User: The target is a TusE/DsrC/DsvC family sulfur relay protein from Desulforegula conservatrix.

Target sequence: MATNVDFQGKTFVVDEDGFLEDFNTYTAEWVDYCKKEEGIETLSDEHWQVINVLQDYYKKNGIAPMVRVLSKLTGFKLKHIYELFPSGPGKGACKMAGLPKPTGCV

Starting minibinder sequence: MRELLRRLMRLIKEEEYLEADEIIQQLSEREYEELAEEVAEADEGSESDLEFLMRMIAAQGYYPSFMRRYEAVRAARAQ

The predicted pose of the binder on its target:
């Protein structure tokens, strides 16, 4: 069930796991909300590299990349992605990028 | 299920993180609970590879079941 998150005067519609329901509602305030949740004070160039790769891939393909693909596209090992986003590539990076919850490989 | 933790820690030590992640993603809830027992018995605090393994586990959907079993084992060992 979708719910609302209010942050800095903005309201975001999120799914039950906290992912944006609609990527088109992504804003800078969404990033500010997510970095607070991750405990990240300031996003580095490497953080933005991961976010940009995720968003570009999603815009082209309609889904988030698999972890192995993300690692290849960024050039970052998975451990480094976890260093950048403590909650991992899905709950950390994909969520912050404004992507819907990954429906990845099961 | 001592073999599973040893396998995962070896993969992390060898920097085969994607293979470790793929194994973790495929575990059943029962296997998560068994892994939780192994981790709870082996956890000596601040080993960095074990800490990283715990982060990978925390990203998965069966994390509540893992933590419930982990905490039960830790509590039993403490008292």
């Amino acid at each position: 069930m979708a719910t609302n998150v209010d942050f800095q005067g903005k309201t975001f519609v999120v799914d039950e796991d906290g992912f944006l329901e609609d990527f088109n509602t992504y804003t800078a305030e969404w990033v500010d909300y997510c970095k607070k949740e991750e405990g990240i004070e300031t996003l580095s160039d490497e953080h933005w590299q991961v976010i940009n790769v995720l968003q570009d891939y999603y815009k082209k393909n309609g889904i988030a990349p698999m972890v192995r693909v993300l690692s290849k596209l960024t050039g970052f090992k998975l451990k480094h992605i976890y260093e950048l986003f403590p909650s991992g590539p899905g709950k950390g990076a994909c969520k912050m990028a404004g992507l819907p919850k990954p429906t990845g490989c099961v | 299920m001592r073999e599973l933790l040893r396998r995962l820690m070896r993969l992390i030590k060898e920097e085969e993180y994607l293979e470790a992640d793929e194994i973790i993603q495929q575990l059943s809830e029962r296997e998560y609970e068994e892994l939780a027992e192994e981790v709870a018995e082996a956890d000596e605090g601040s080993e960095s590879d074990l800490e990283f393994l715990m982060r990978m586990i925390a990203a998965q959907g069966y994390y509540p079941s893992f933590m419930r079993r982990y905490e039960a084992v830790r509590a039993a060992r403490a008292q």

Model: All structures and binding effects here are predictions drawn from computer-modelled interfaces, not measurements.

User: The first round is A59→Y, in the binder's helix 4. The alanine only grazes the target's Y82, S87 and K91. What happens?

Model: Predicted binding is greatly reduced, and the variant has no reliable placement on the target. A tyrosine ring probably needs more room than this spot offers, so the mutation is dropped.

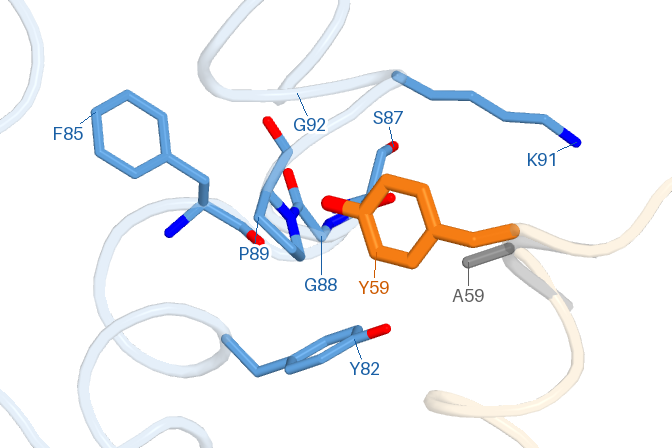
A59→Y overlaid on the parent near target Y82, S87 and K91, with the old side chain gray, the new one orange and target residues blue. Throughout, dashed lines are the polar contacts of just the one model drawn; the text follows the consensus of the predictions, so the two can differ.

User: In binder helix 2, L18 rests against target V67, R68, S71 and L78. What does L18→K do?

Model: It is computed to be very unfavorable, with no dependable bound arrangement. Lysine likely fails to replace leucine's nonpolar fit against target V67 and L78, and it brings a positive charge near R68. Leucine stays.

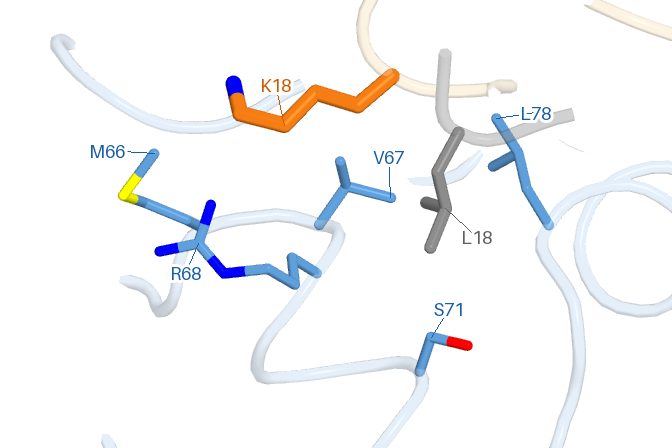
L18→K with target V67, R68, S71 and L78.

User: Binder M56, in helix 4, lies against target Y82. How does M56→I fare?

Model: The modelled interaction gets much weaker, and the binder's position becomes uncertain. Both residues are hydrophobic, so shape may be the issue: methionine can bend around an aromatic ring, while isoleucine branches close to the backbone. The parent sequence is unchanged.

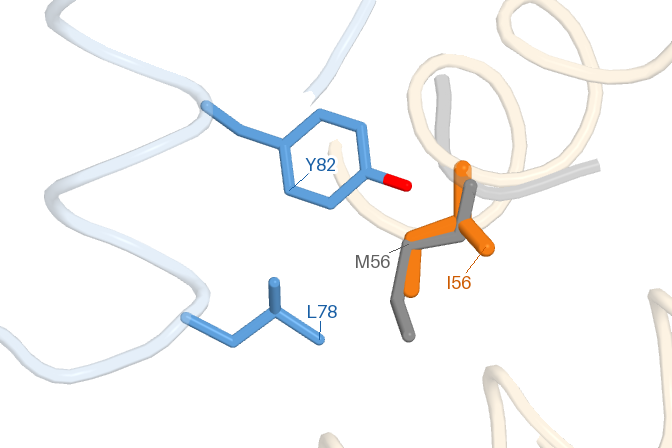
M56→I with target L78 and Y82.

User: What about F52→Y? This phenylalanine in binder helix 4 presses against target K79 and Y82.

Model: That is predicted to weaken binding sharply, leaving no trustworthy model of the complex. The only addition is a hydroxyl, which may be crowded or buried without a hydrogen-bond partner. Phenylalanine is kept.

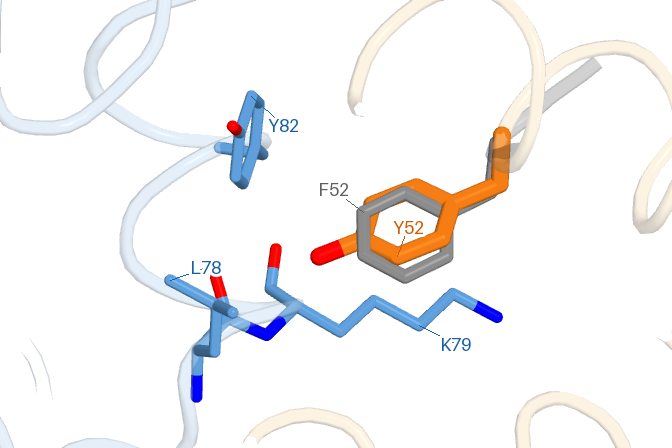
F52→Y overlaid on the parent beside target L78, K79 and Y82.

User: Binder Y62 sits in a loop and makes no consistent contact with the target. What comes of Y62→D?

Model: Predicted binding is improved, and this variant becomes the parent sequence. The aspartate makes no consistent contact either. Elsewhere, binder D49 gains a salt bridge to target K79, and the backbones of binder A59 and G61 gain hydrogen bonds to target K91. The effect seems indirect, perhaps through a loop that settles differently or a charge better suited to this lysine-rich surface.

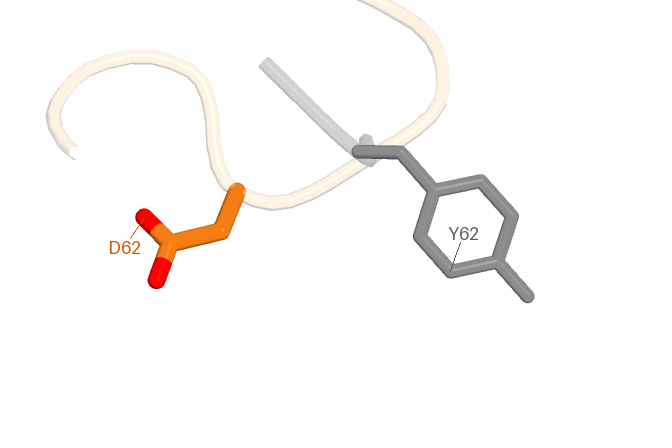
Y62→D with the two designs overlaid and no target residue near enough to draw.

User: The backbone of binder A59 now hydrogen-bonds to target K91. How does A59→K turn out?

Model: The mutation is computed to be highly unfavorable, and no convincing complex emerges. Lysine's charge could repel target K91, but the neutral tyrosine also fared badly, so limited space is the simpler inference. Alanine remains.

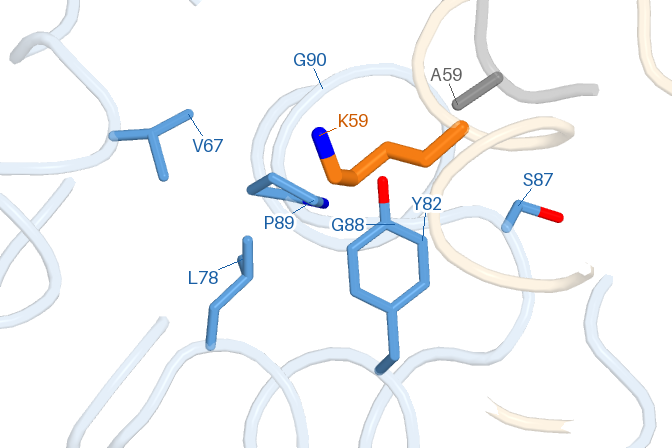
A59→K overlaid on the parent near target V67, L78, Y82 and S87.

User: In this parent, binder F52 nestles against target L78, K79 and Y82. What is the effect of F52→Q?

Model: The modelled interaction gets weaker, so the parent stands. Glutamine only brushes target Y82. The salt bridges from binder E15 to target K77 and binder D49 to target K79 disappear, as does binder Y17's contact with K77. In exchange, binder E15 leans on target K79 and the binder's A58 backbone bonds to target K91. Together with the tyrosine result, this suggests the site prefers a wholly nonpolar ring.

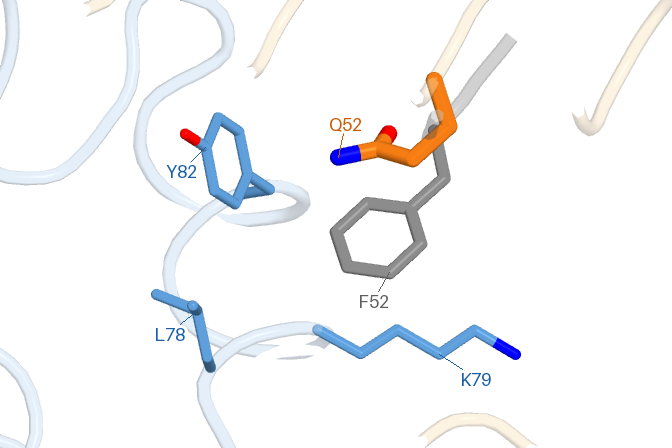
F52→Q with target L78, K79 and Y82.

User: Binder Y17, in helix 2, lies along target K77, L78 and K79. Does Y17→Q change anything?

Model: Predicted binding is reduced. Glutamine hydrogen-bonds to the backbone of target L78 and K79 and still touches K79, but the bond from binder G61 to target K91 is lost. The new hydrogen bonds apparently cannot make up for tyrosine's broad contact, and tyrosine is retained.

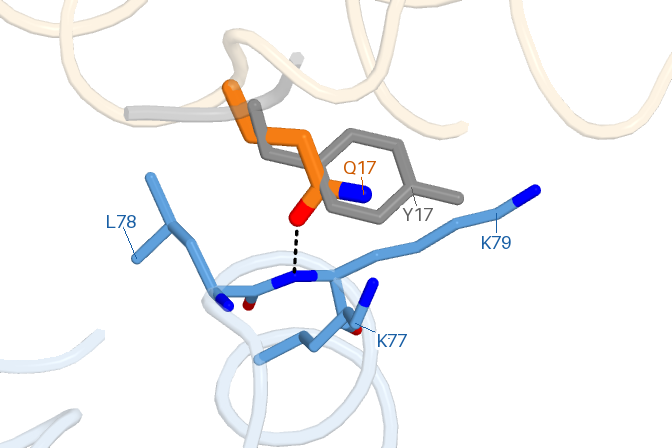
Y17→Q with target K77, L78 and K79.

User: Binder L18 currently touches target V67, R68 and L78. What does L18→D give?

Model: It is predicted to weaken binding severely, with no credible docking, and is discarded. Aspartate could in principle pair with target R68, yet both charges have now fared poorly here. Covering the nonpolar V67 and L78 probably matters more.

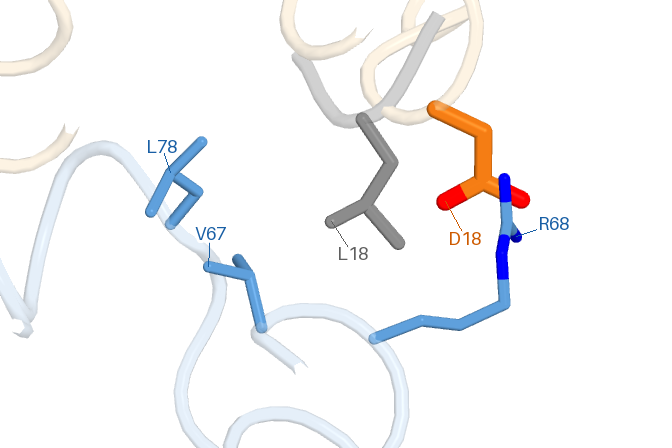
L18→D overlaid on the parent beside target V67, R68 and L78.

User: This round pairs L18→W with Y63→Q. Binder L18 has those same contacts, while Y63, in helix 5, sits against target P86 and S87 and hydrogen-bonds to the P86 backbone. What is the result?

Model: Together they are computed to be strongly unfavorable, and the binding arrangement is unresolved. Tryptophan may be too bulky for leucine's place, and glutamine gives up a ring that suits proline. Either or both could be responsible, and neither is carried forward.

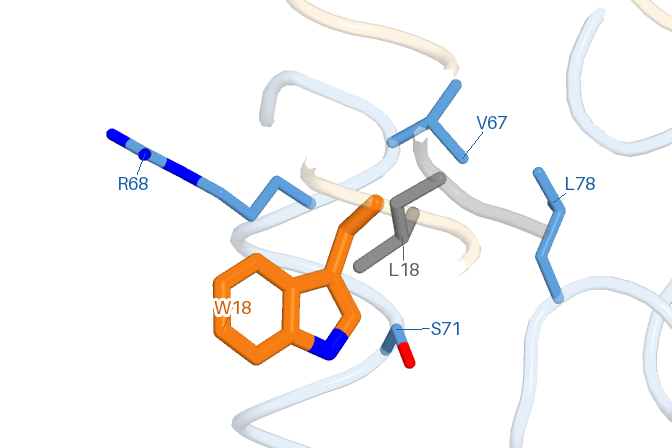
L18→W, one of the paired mutations, with target V67, R68, S71 and L78.

User: Binder R55, in helix 4, stretches across target Y82 and P86. How does R55→L compare?

Model: The modelled interaction weakens. Leucine keeps the contact with target Y82 but not P86, and the salt bridge between binder D49 and target K79 goes too. Arginine's longer reach likely lets it span both residues, so it stays.

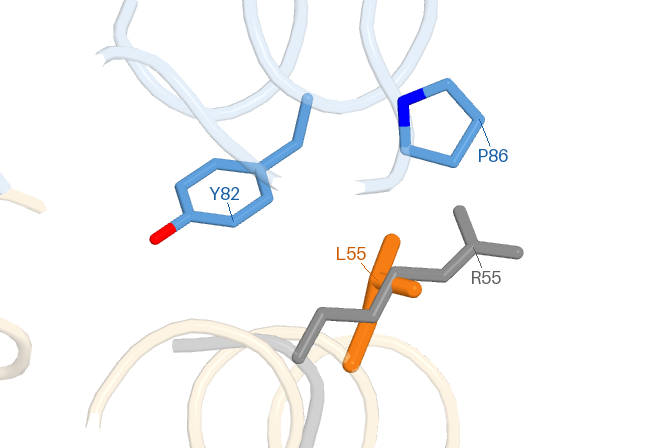
R55→L with target Y82 and P86.

User: And Q60→D? That glutamine in binder helix 4 has only a glancing contact with target K91.

Model: Predicted binding is reduced, so the parent is kept. Aspartate gains a hydrogen bond to target Y82, but target K91 loses its bonds to the binder's backbone at A59 and G61, engaging A58 instead. Disturbing the end of this helix may cost more than the new bond returns.

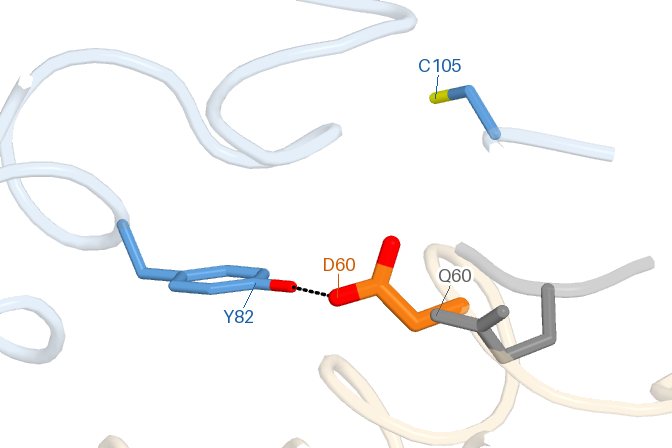
Q60→D with target Y82 and C105.

User: What does Y17→F do, given that binder Y17 lies against target K77, L78 and K79?

Model: It is computed to be unfavorable and is not adopted. Phenylalanine touches the same target residues, yet binder A59 and G61 lose their backbone bonds to target K91. The local contacts do not explain this. Since glutamine also falls short, both the ring and its hydroxyl may matter.

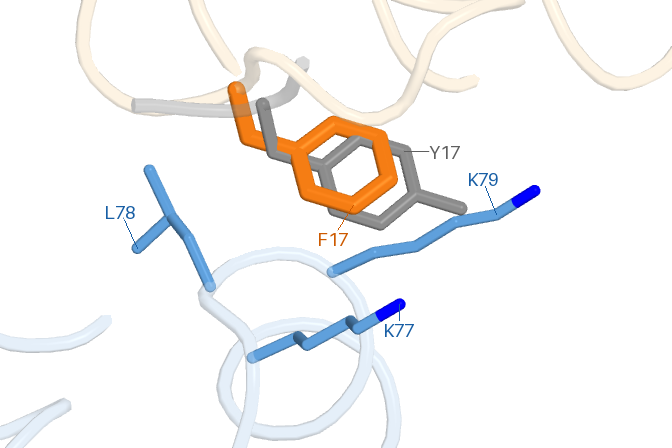
Y17→F with target K77, L78 and K79.

User: Binder E22, in helix 2, forms a salt bridge with target R68. What follows from E22→S?

Model: Predicted binding is essentially unchanged, and the parent keeps its glutamate. Serine has no lasting contact with the target, so the bridge seems to contribute little, perhaps because water competes for the charges.

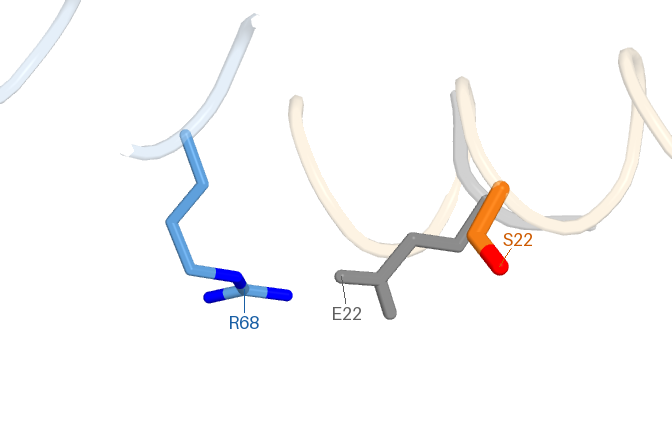
E22→S with target R68.

User: Next come L50→R and E51→L together, in binder helix 4. Neither original residue touches the target consistently. How do they do?

Model: The pair is predicted to strengthen binding, and both enter the parent sequence. The new side chains also make no regular contact, so the interface offers no direct explanation. They might steady the helix carrying binder F52, R55 and M56, but their separate contributions are unknown.

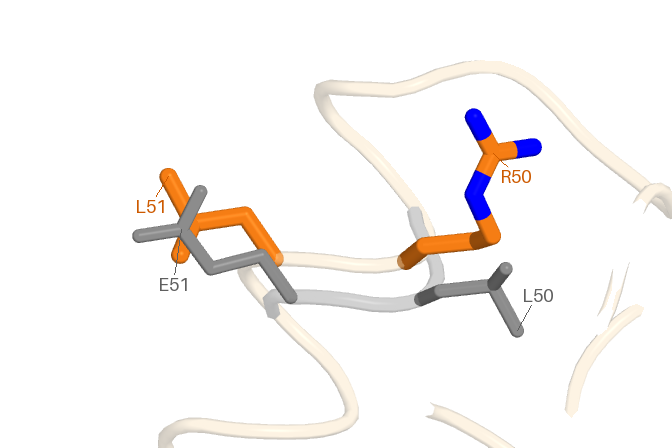
L50→R and E51→L, with no target residue near enough to draw.

User: Binder Q25, in helix 2, has no persistent target contact. What about Q25→R?

Model: The modelled interaction gets stronger, making this the new parent sequence. Arginine lightly touches target V67, C105 and V106. Its length may extend the interface toward the end of the target chain, though such faint contacts make that explanation tentative.

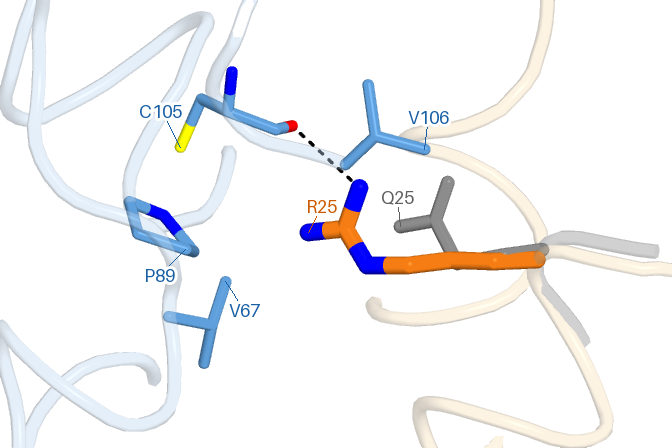
Q25→R with target V67, P89, C105 and V106.

User: Binder M56 still rests on target Y82. What happens with M56→V?

Model: Predicted binding is drastically reduced, with no reliable bound structure, so methionine stays. Valine, like isoleucine, branches near the backbone and is less suited to a helix. Both results suggest that this position needs a long, flexible side chain.

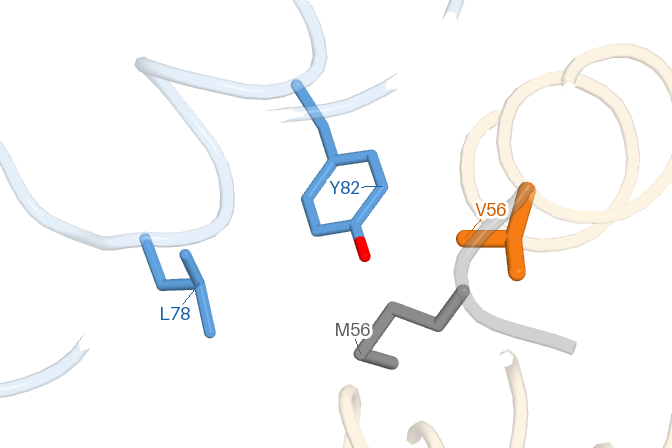
M56→V with target L78 and Y82.

User: Which design is best overall, and what does this target want from a binder?

Model: The best carries Q25→R, L50→R, E51→L and Y62→D. Its predicted binding is greatly improved over the start, and its interface is modelled with confidence.

Final sequence: MRELLRRLMRLIKEEEYLEADEIIRQLSEREYEELAEEVAEADEGSESDRLFLMRMIAAQGDYPSFMRRYEAVRAARAQ

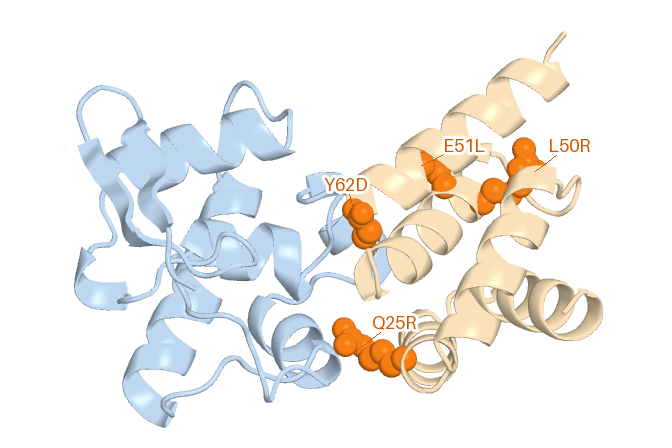
The final complex, with the target pale blue, the binder pale orange and side chains that differ from the start as orange spheres.

The predictions favor a closely fitted core around target V67, L78, K79 and Y82. On the binder, that means leucine at 18, phenylalanine at 52 and flexible methionine at 56, flanked by tyrosine at 17 and a long arginine at 55. They also favor a small residue at 59 and glutamine over aspartate at 60, where the neighboring backbone meets target K91. Binder Y63 covers target P86 and S87, though its importance is not tested alone.

Around this core, binder E15, D49 and E22 pair with target K77, K79 and R68, and the E22 bridge appears dispensable. The predicted gains all come from positions that originally lack consistent target contact, so the periphery looks the most promising place for changes. The predictions argue against charge at binder position 18, polar groups at 52, branching near the backbone at 56 and bulk at 59, and even conservative substitutions in the core are computed to be costly.